The target was Spore-associated protein A, from Actinomycetes, possibly a single domain of it. Its site consisted mostly of strands and their neighbouring loops, with aromatic side chains set among charged ones. All structures and outcomes here were computed predictions, with no experimental check.

Target sequence: MLAATTVTALAAGAGTSVAAPAGPTAAYNHECGAGYAQVNQVPIPGRGAVFLTYNAATGKNCVVTKRNTSTGARLWVGSWIQRDKDVKSKQEQYGLFTSYAGPVYLDAKGKCVDWGGEIDGYVVARYKTNCGAFAPAATGRQAH

The starting design, a 93-residue minibinder and the first lead: SGDEFREVMRKMSEEEREKAHELLHQFHNSLQELRANEEPLSPDQEAVMEKIIDKMPPELHSPFLDYLENFFENEGYSEPIRESILEIIRKRM

Structure prediction before any mutation:
């Protein structure tokens, strides 16, 4: 009687190695300067994030795109912002950077903004966001 | 996938890569202006996109087509715009 040969299938993914953490996720750290508080963000998965900030005293937004690392080879990084659908208002900074692009500033008090960024050819954008708070004396809550 | 495009870019010198990224940036800016369009490119719009694409070294066209197909999967452009753009590149291959 021949014993049936059982083929043990190695399950793909069973006991898969845990990928090393990609390192810390980028966080906004005052790159826009005094008075600017983060009001939004969009991740660039595994690479960094784009941060939208607002200064309630001036009514200006600011965008930075920040890599997860601040060392190593320079990569193409960019930040941009415009008032919604107002391409003539666009402010941007692109170039080869090790850490971040921006800050870029725009007066968008009471207006929606289109904004975004790029790291190494990975592009993200948000449109018609942070359309402003019309409430005077906002207590530092997101206004734009 | 876009992997071939990124690999070709990675092999460029820093100066060449910066120029290629500047062209890609011009392309994305021009494409962004078409975001609300629901019809195929007009002849004038097509000419703008053709000029940018024609500045690319021809060996980048095939990887760029693949890159754009992946890009369009995650963006809200209408089918006529997507197909107009992709066709410009296909005609050059």

## Mutant 1

The swaps were R6D, E18D, H28L and R35Y. The original residues touched the target's Tyr122, Leu96, Val123 and Tyr127, respectively. Introducing the four greatly decreased predicted affinity, and no reliable pose emerged. Aspartate at position 6, near the target's Asp120, may have been repelled, though no swap was isolated.

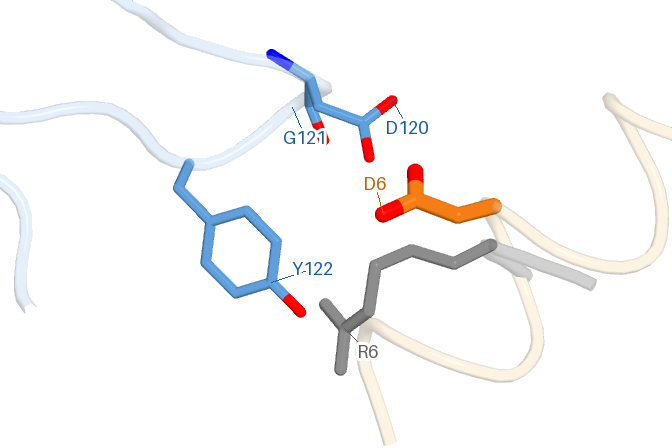
R6D overlaid on the earlier pose, with the old side chain gray, the new one orange, and target Asp120, Gly121 and Tyr122 blue. Dashes in these pictures mark polar contacts in a single prediction; the discussion ignores those that don't recur across predictions.

## Mutant 2

This mutant combined G2V, R17Y and Q32R. Gly2 had no lasting contact, Arg17 grazed the target's Arg74, and Gln32 lay against target Trp80 and Tyr127, hydrogen bonding to Lys90 and Tyr127. Predicted binding improved, and this became the current lead.

The pose shifted. Tyr17 nestled against target Leu75, Trp76 and Leu96, with hydrogen bonds to Asp120 and the Trp76 backbone. Val2 stayed free, while Arg32 kept Trp80 but sat near the like-charged Lys90. Tyrosine, offering both a ring and a hydroxyl, was the likeliest contributor, though it was not tested alone.

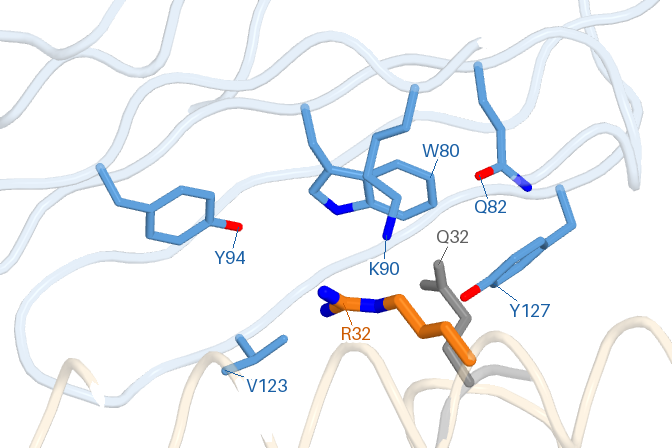
Q32R among target Trp80, Lys90 and Tyr127.

## Mutant 3

E22I replaced a second-helix glutamate that rested on the target's Trp76. The binder bearing it was predicted to engage about as tightly as the current lead, which stayed. Isoleucine kept that contact, suggesting the charge was dispensable, although binder Tyr67 lost its hydrogen bond to the target's Gly121 backbone.

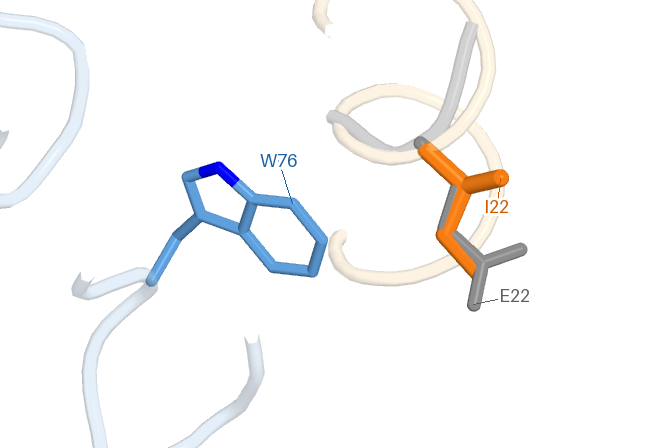
E22I beside target Trp76.

## Mutant 4

K11R, Y17H, E18N and E33P came together. Lys11 had no regular partner, Tyr17 held its pocket, Glu18 touched target Trp76 and Leu96, and Glu33 touched Val87. Modelled binding was far looser, with no dependable pose. Histidine may have been too short to replace tyrosine, and proline could have disrupted the second helix.

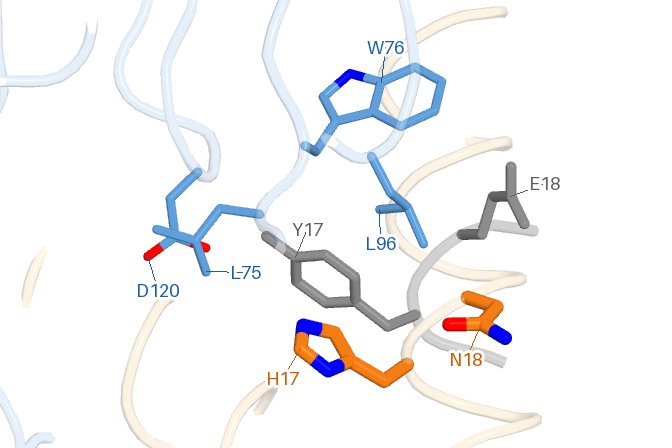
Y17H and E18N overlaid on the earlier pose, near target Leu75, Trp76, Leu96 and Asp120.

## Mutant 5

The swaps were R6H, H25L and N29E. Arg6 formed a salt bridge with target Asp120 and hydrogen bonded to Tyr122. His25 lay against Trp76 and Tyr94 and bonded to Glu92, while Asn29 bonded to both Lys90 and Glu92. Introducing these swaps sharply decreased predicted affinity.

The binder adopted a different pose, with His6 against target Trp76, Asp120 and Gly121, Leu25 against Trp76, and Glu29 unengaged. Losing so much polar pairing probably mattered, as may placing an acid near Glu92.

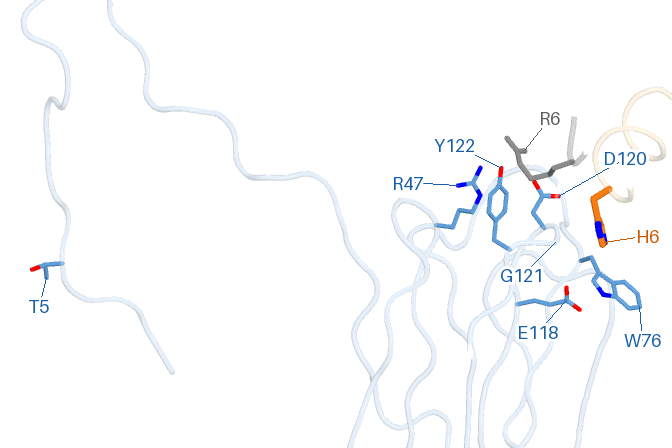
R6H with target Trp76, Asp120, Gly121 and Tyr122.

## Mutant 6

This mutant carried E4R, N29G, R35K and E75M. Glu4 lacked a steady partner, Asn29 bridged target Lys90 and Glu92, and Arg35 and Glu75 both met Tyr127, the latter with a hydrogen bond. Predicted binding was greatly reduced, and the pose was unresolved. Glycine removed the bridging amide and may have loosened the helix, but the other swaps could also have contributed.

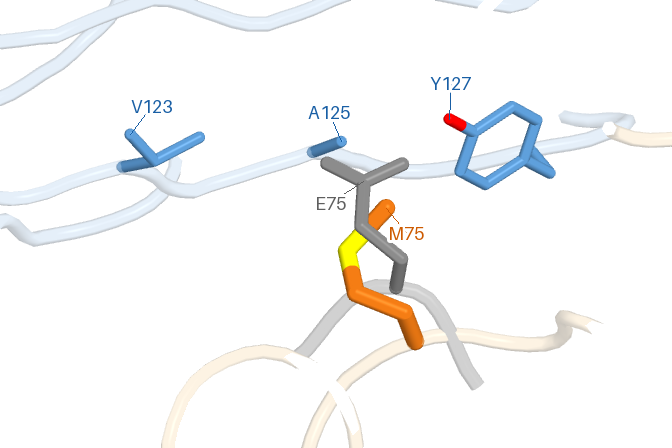
E75M overlaid on the earlier pose, near target Val123 and Tyr127.

## Mutant 7

E18T shortened a side chain lying against target Trp76 and Leu96. The binder bearing it was expected to engage about as tightly as the current lead, and the swap was not kept. Threonine only brushed those residues, while binder Arg6 gained a hydrogen bond to the target's Asp120 backbone. Close packing at position 18 seemed optional.

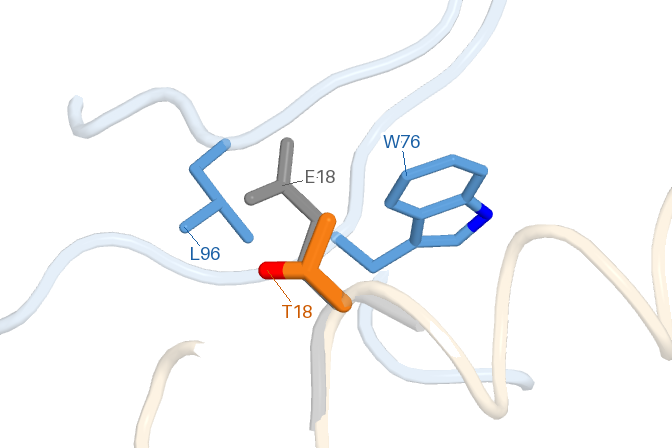
E18T beside target Trp76 and Leu96.

## Mutant 8

V8M changed a first-helix residue with no persistent target contact. Modelled binding was much like that of the current lead, which stayed. Methionine found no partner either, which probably explained the indifference.

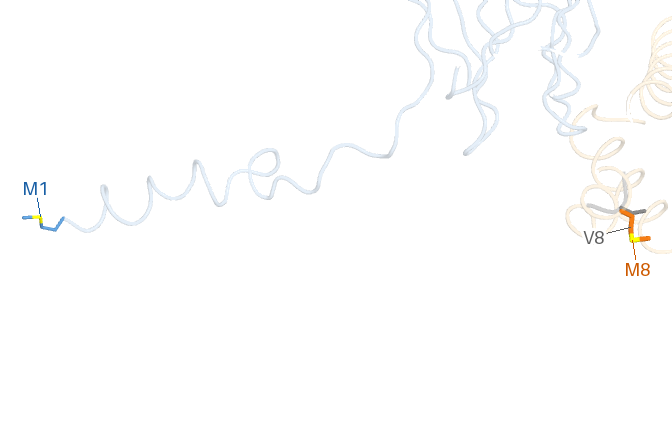
V8M with target Met1.

## Mutant 9

F71P replaced a fourth-helix ring resting on the target's Val123. Introducing it decreased predicted affinity. Proline made no steady contact, and binder Glu75 no longer leaned on target Tyr127. The cost could have come from lost hydrophobic contact, a distorted helix, or both.

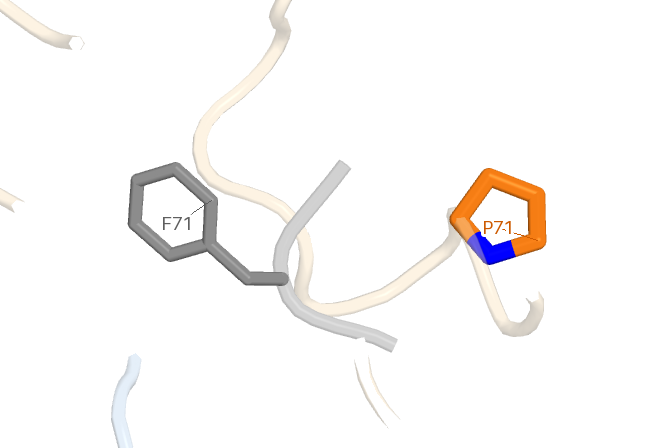
F71P with the old binder overlaid on the new pose and no target residue close enough to draw.

## Mutant 10

E7K, H21M, H25R and N29E were combined. Glu7 had no regular contact, His21 touched target Trp76, His25 met Trp76, Tyr94 and Glu92, and Asn29 bonded to Lys90 and Glu92. Predicted binding fell steeply, leaving no trustworthy pose. N29E was again a suspect, since a charged glutamate cannot donate a hydrogen bond to Glu92 as asparagine can.

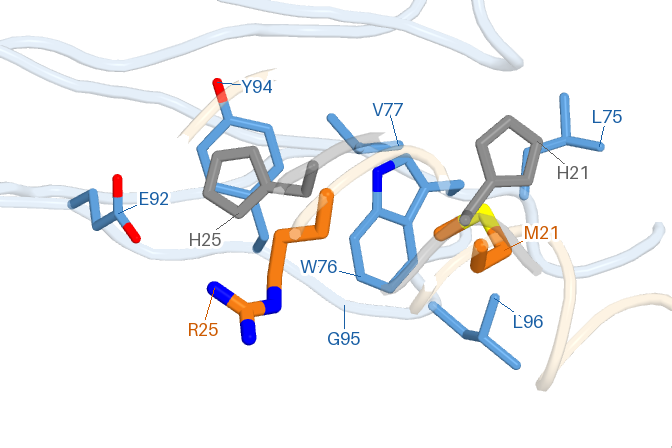
H21M and H25R overlaid on the earlier pose, near target Trp76, Glu92 and Tyr94.

## Mutant 11

D3E lengthened a first-helix acid that hydrogen bonded to the target's Tyr122. The binder bearing it was predicted to engage more tightly, and it became the current lead.

Glu3 only skimmed Tyr122. Binder His21 and His28 gained contact with target Asp120 and Val123, respectively, while Glu75 lost its packing against Tyr127. The swap's own contacts did not explain the gain.

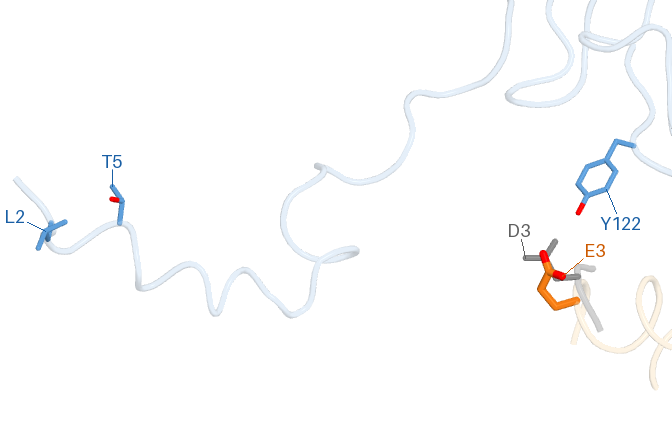
D3E near target Leu2, Thr5 and Tyr122.

## Mutant 12

The swaps were E18D, E22K, N29L and R32K. Both glutamates touched target Trp76, with Glu18 also on Leu96. Asn29 linked Lys90 and Glu92, and Arg32 lay against Trp80. Modelled binding was much looser, without a credible pose. Leucine could not hydrogen bond to the charged pair, one plausible cause among several.

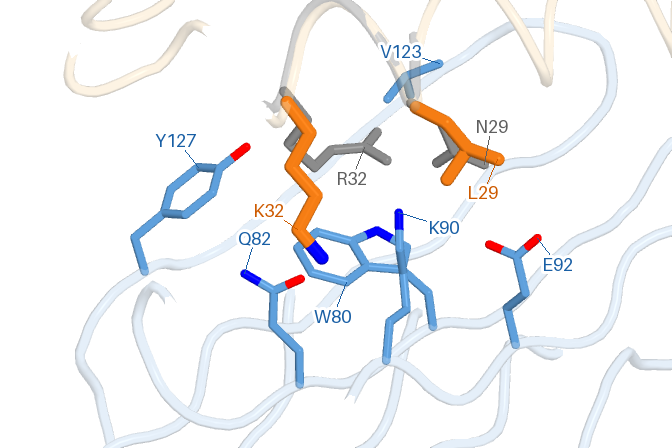
R32K and N29L overlaid on the earlier pose, near target Trp80, Lys90 and Glu92.

## Mutant 13

This mutant joined H21M, H25R, H28L and E46T. His21 touched target Trp76 and Asp120, His25 lay against Trp76 and Tyr94 while bonding to Glu92, and His28 met Val123. Glu46 had no stable contact. Introducing the set increased predicted affinity, making it the current lead.

Met21 spread across target Trp76, Asp120 and Gly121. Arg25 kept both aromatic contacts and formed a salt bridge with Glu92, a plausible source of the gain. Leu28 grazed Val123, and Thr46 stayed free. H21M and H25R had also appeared in mutant 10, which shifted suspicion there toward N29E or E7K, although the backgrounds differed.

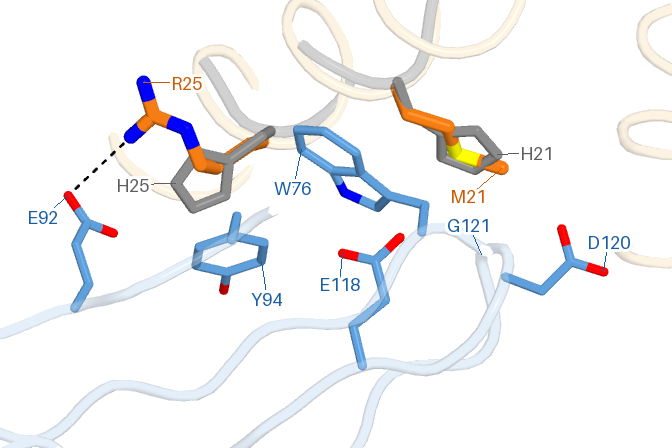
H21M and H25R with target Trp76, Glu92, Tyr94, Asp120 and Gly121.

## Mutant 14

L28F enlarged a residue in marginal contact with the target's Val123. Predicted binding was reduced. Phe28 settled against Val123 and binder Arg32 reached target Tyr127, but binder Phe71 lost Val123. The new ring may have displaced a more useful one.

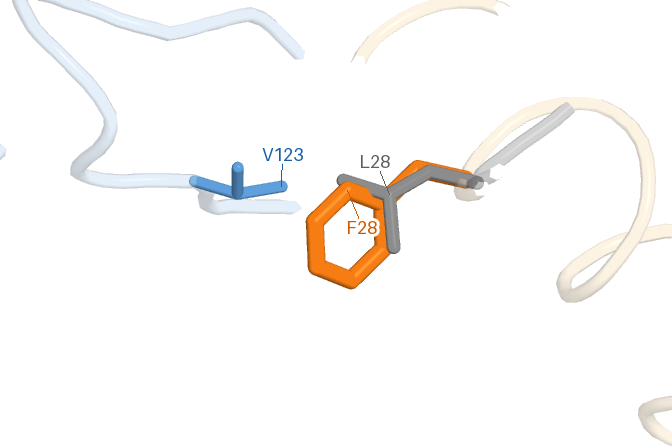
L28F beside target Val123.

## Mutant 15

R10K altered a first-helix residue without a steady partner. The binder bearing it was expected to engage about as tightly as the current lead, which was retained. Lys10 formed a salt bridge with target Asp120, and binder Arg32 and Glu75 gained hydrogen bonds to Tyr127. These additions brought no clear benefit, perhaps because they replaced similar bonds to water.

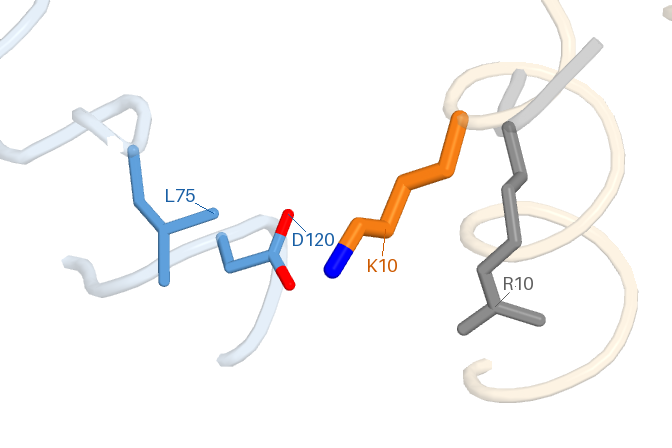
R10K near target Leu75 and Asp120.

## Mutant 16

E22M replaced a glutamate that by then only brushed the target's Trp76. Modelled binding was far looser.

Met22 lay against Trp76, and binder Tyr67 and Asn74 gained contacts with target Glu118 and Val123. However, binder Tyr17 and Arg6 lost their hydrogen bonds to the target backbone, and Glu18 left Trp76. Since isoleucine had been tolerated in an earlier lead, the problem may have been methionine's longer reach unsettling its neighbours, rather than hydrophobicity itself.

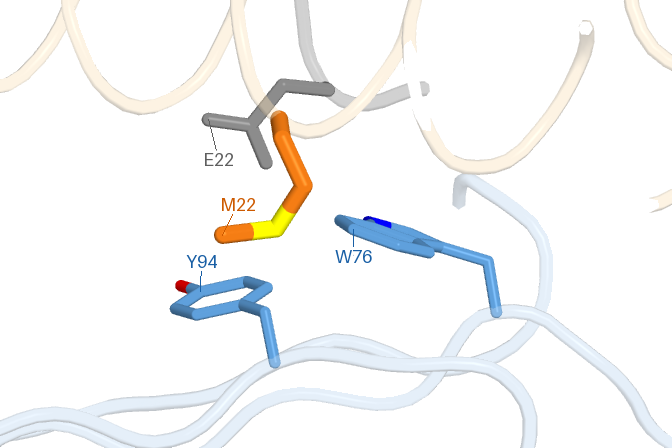
E22M beside target Trp76 and Tyr94.

## The resulting design

Mutant 13 was the best overall, carrying G2V, D3E, R17Y, H21M, H25R, H28L, Q32R and E46T. It was predicted to bind far better than the start, with a confidently modelled interface.

Its sequence: SVEEFREVMRKMSEEEYEKAMELLRQFLNSLRELRANEEPLSPDQTAVMEKIIDKMPPELHSPFLDYLENFFENEGYSEPIRESILEIIRKRM

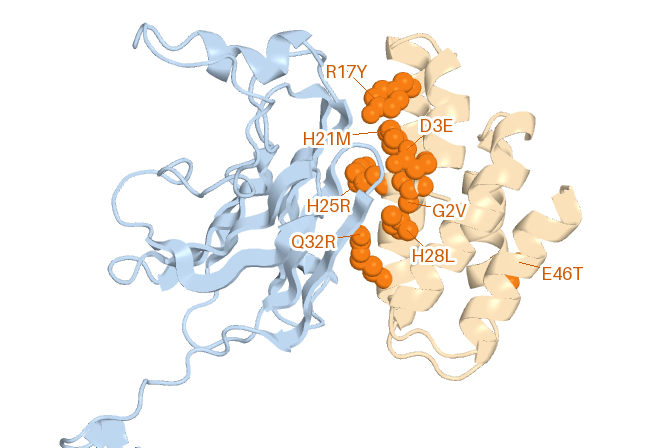
The whole complex, with the target pale blue, the binder pale orange, and side chains differing from the start as orange spheres.

The predictions favored a second helix that covered the target's Trp76 and paired with the surrounding charges. That meant a hydrogen-bonding aromatic at binder position 17, a flexible hydrophobe at 21, and a long cation at 25 facing target Glu92. A neutral amide at 29 suited the Lys90 and Glu92 pair, and every mutant replacing it fared far worse, though always alongside other swaps.

On the flanks, they favored arginine at 6 against target Asp120 and Tyr122, and phenylalanine at 71 on Val123. Glutamate was preferred at 3, where it ultimately paired with target Arg47. Positions 8, 10 and 18 tolerated the single swaps tried. The predictions argued against proline in the contacting helices, phenylalanine at 28 and methionine at 22, where a new contact came at the expense of established ones.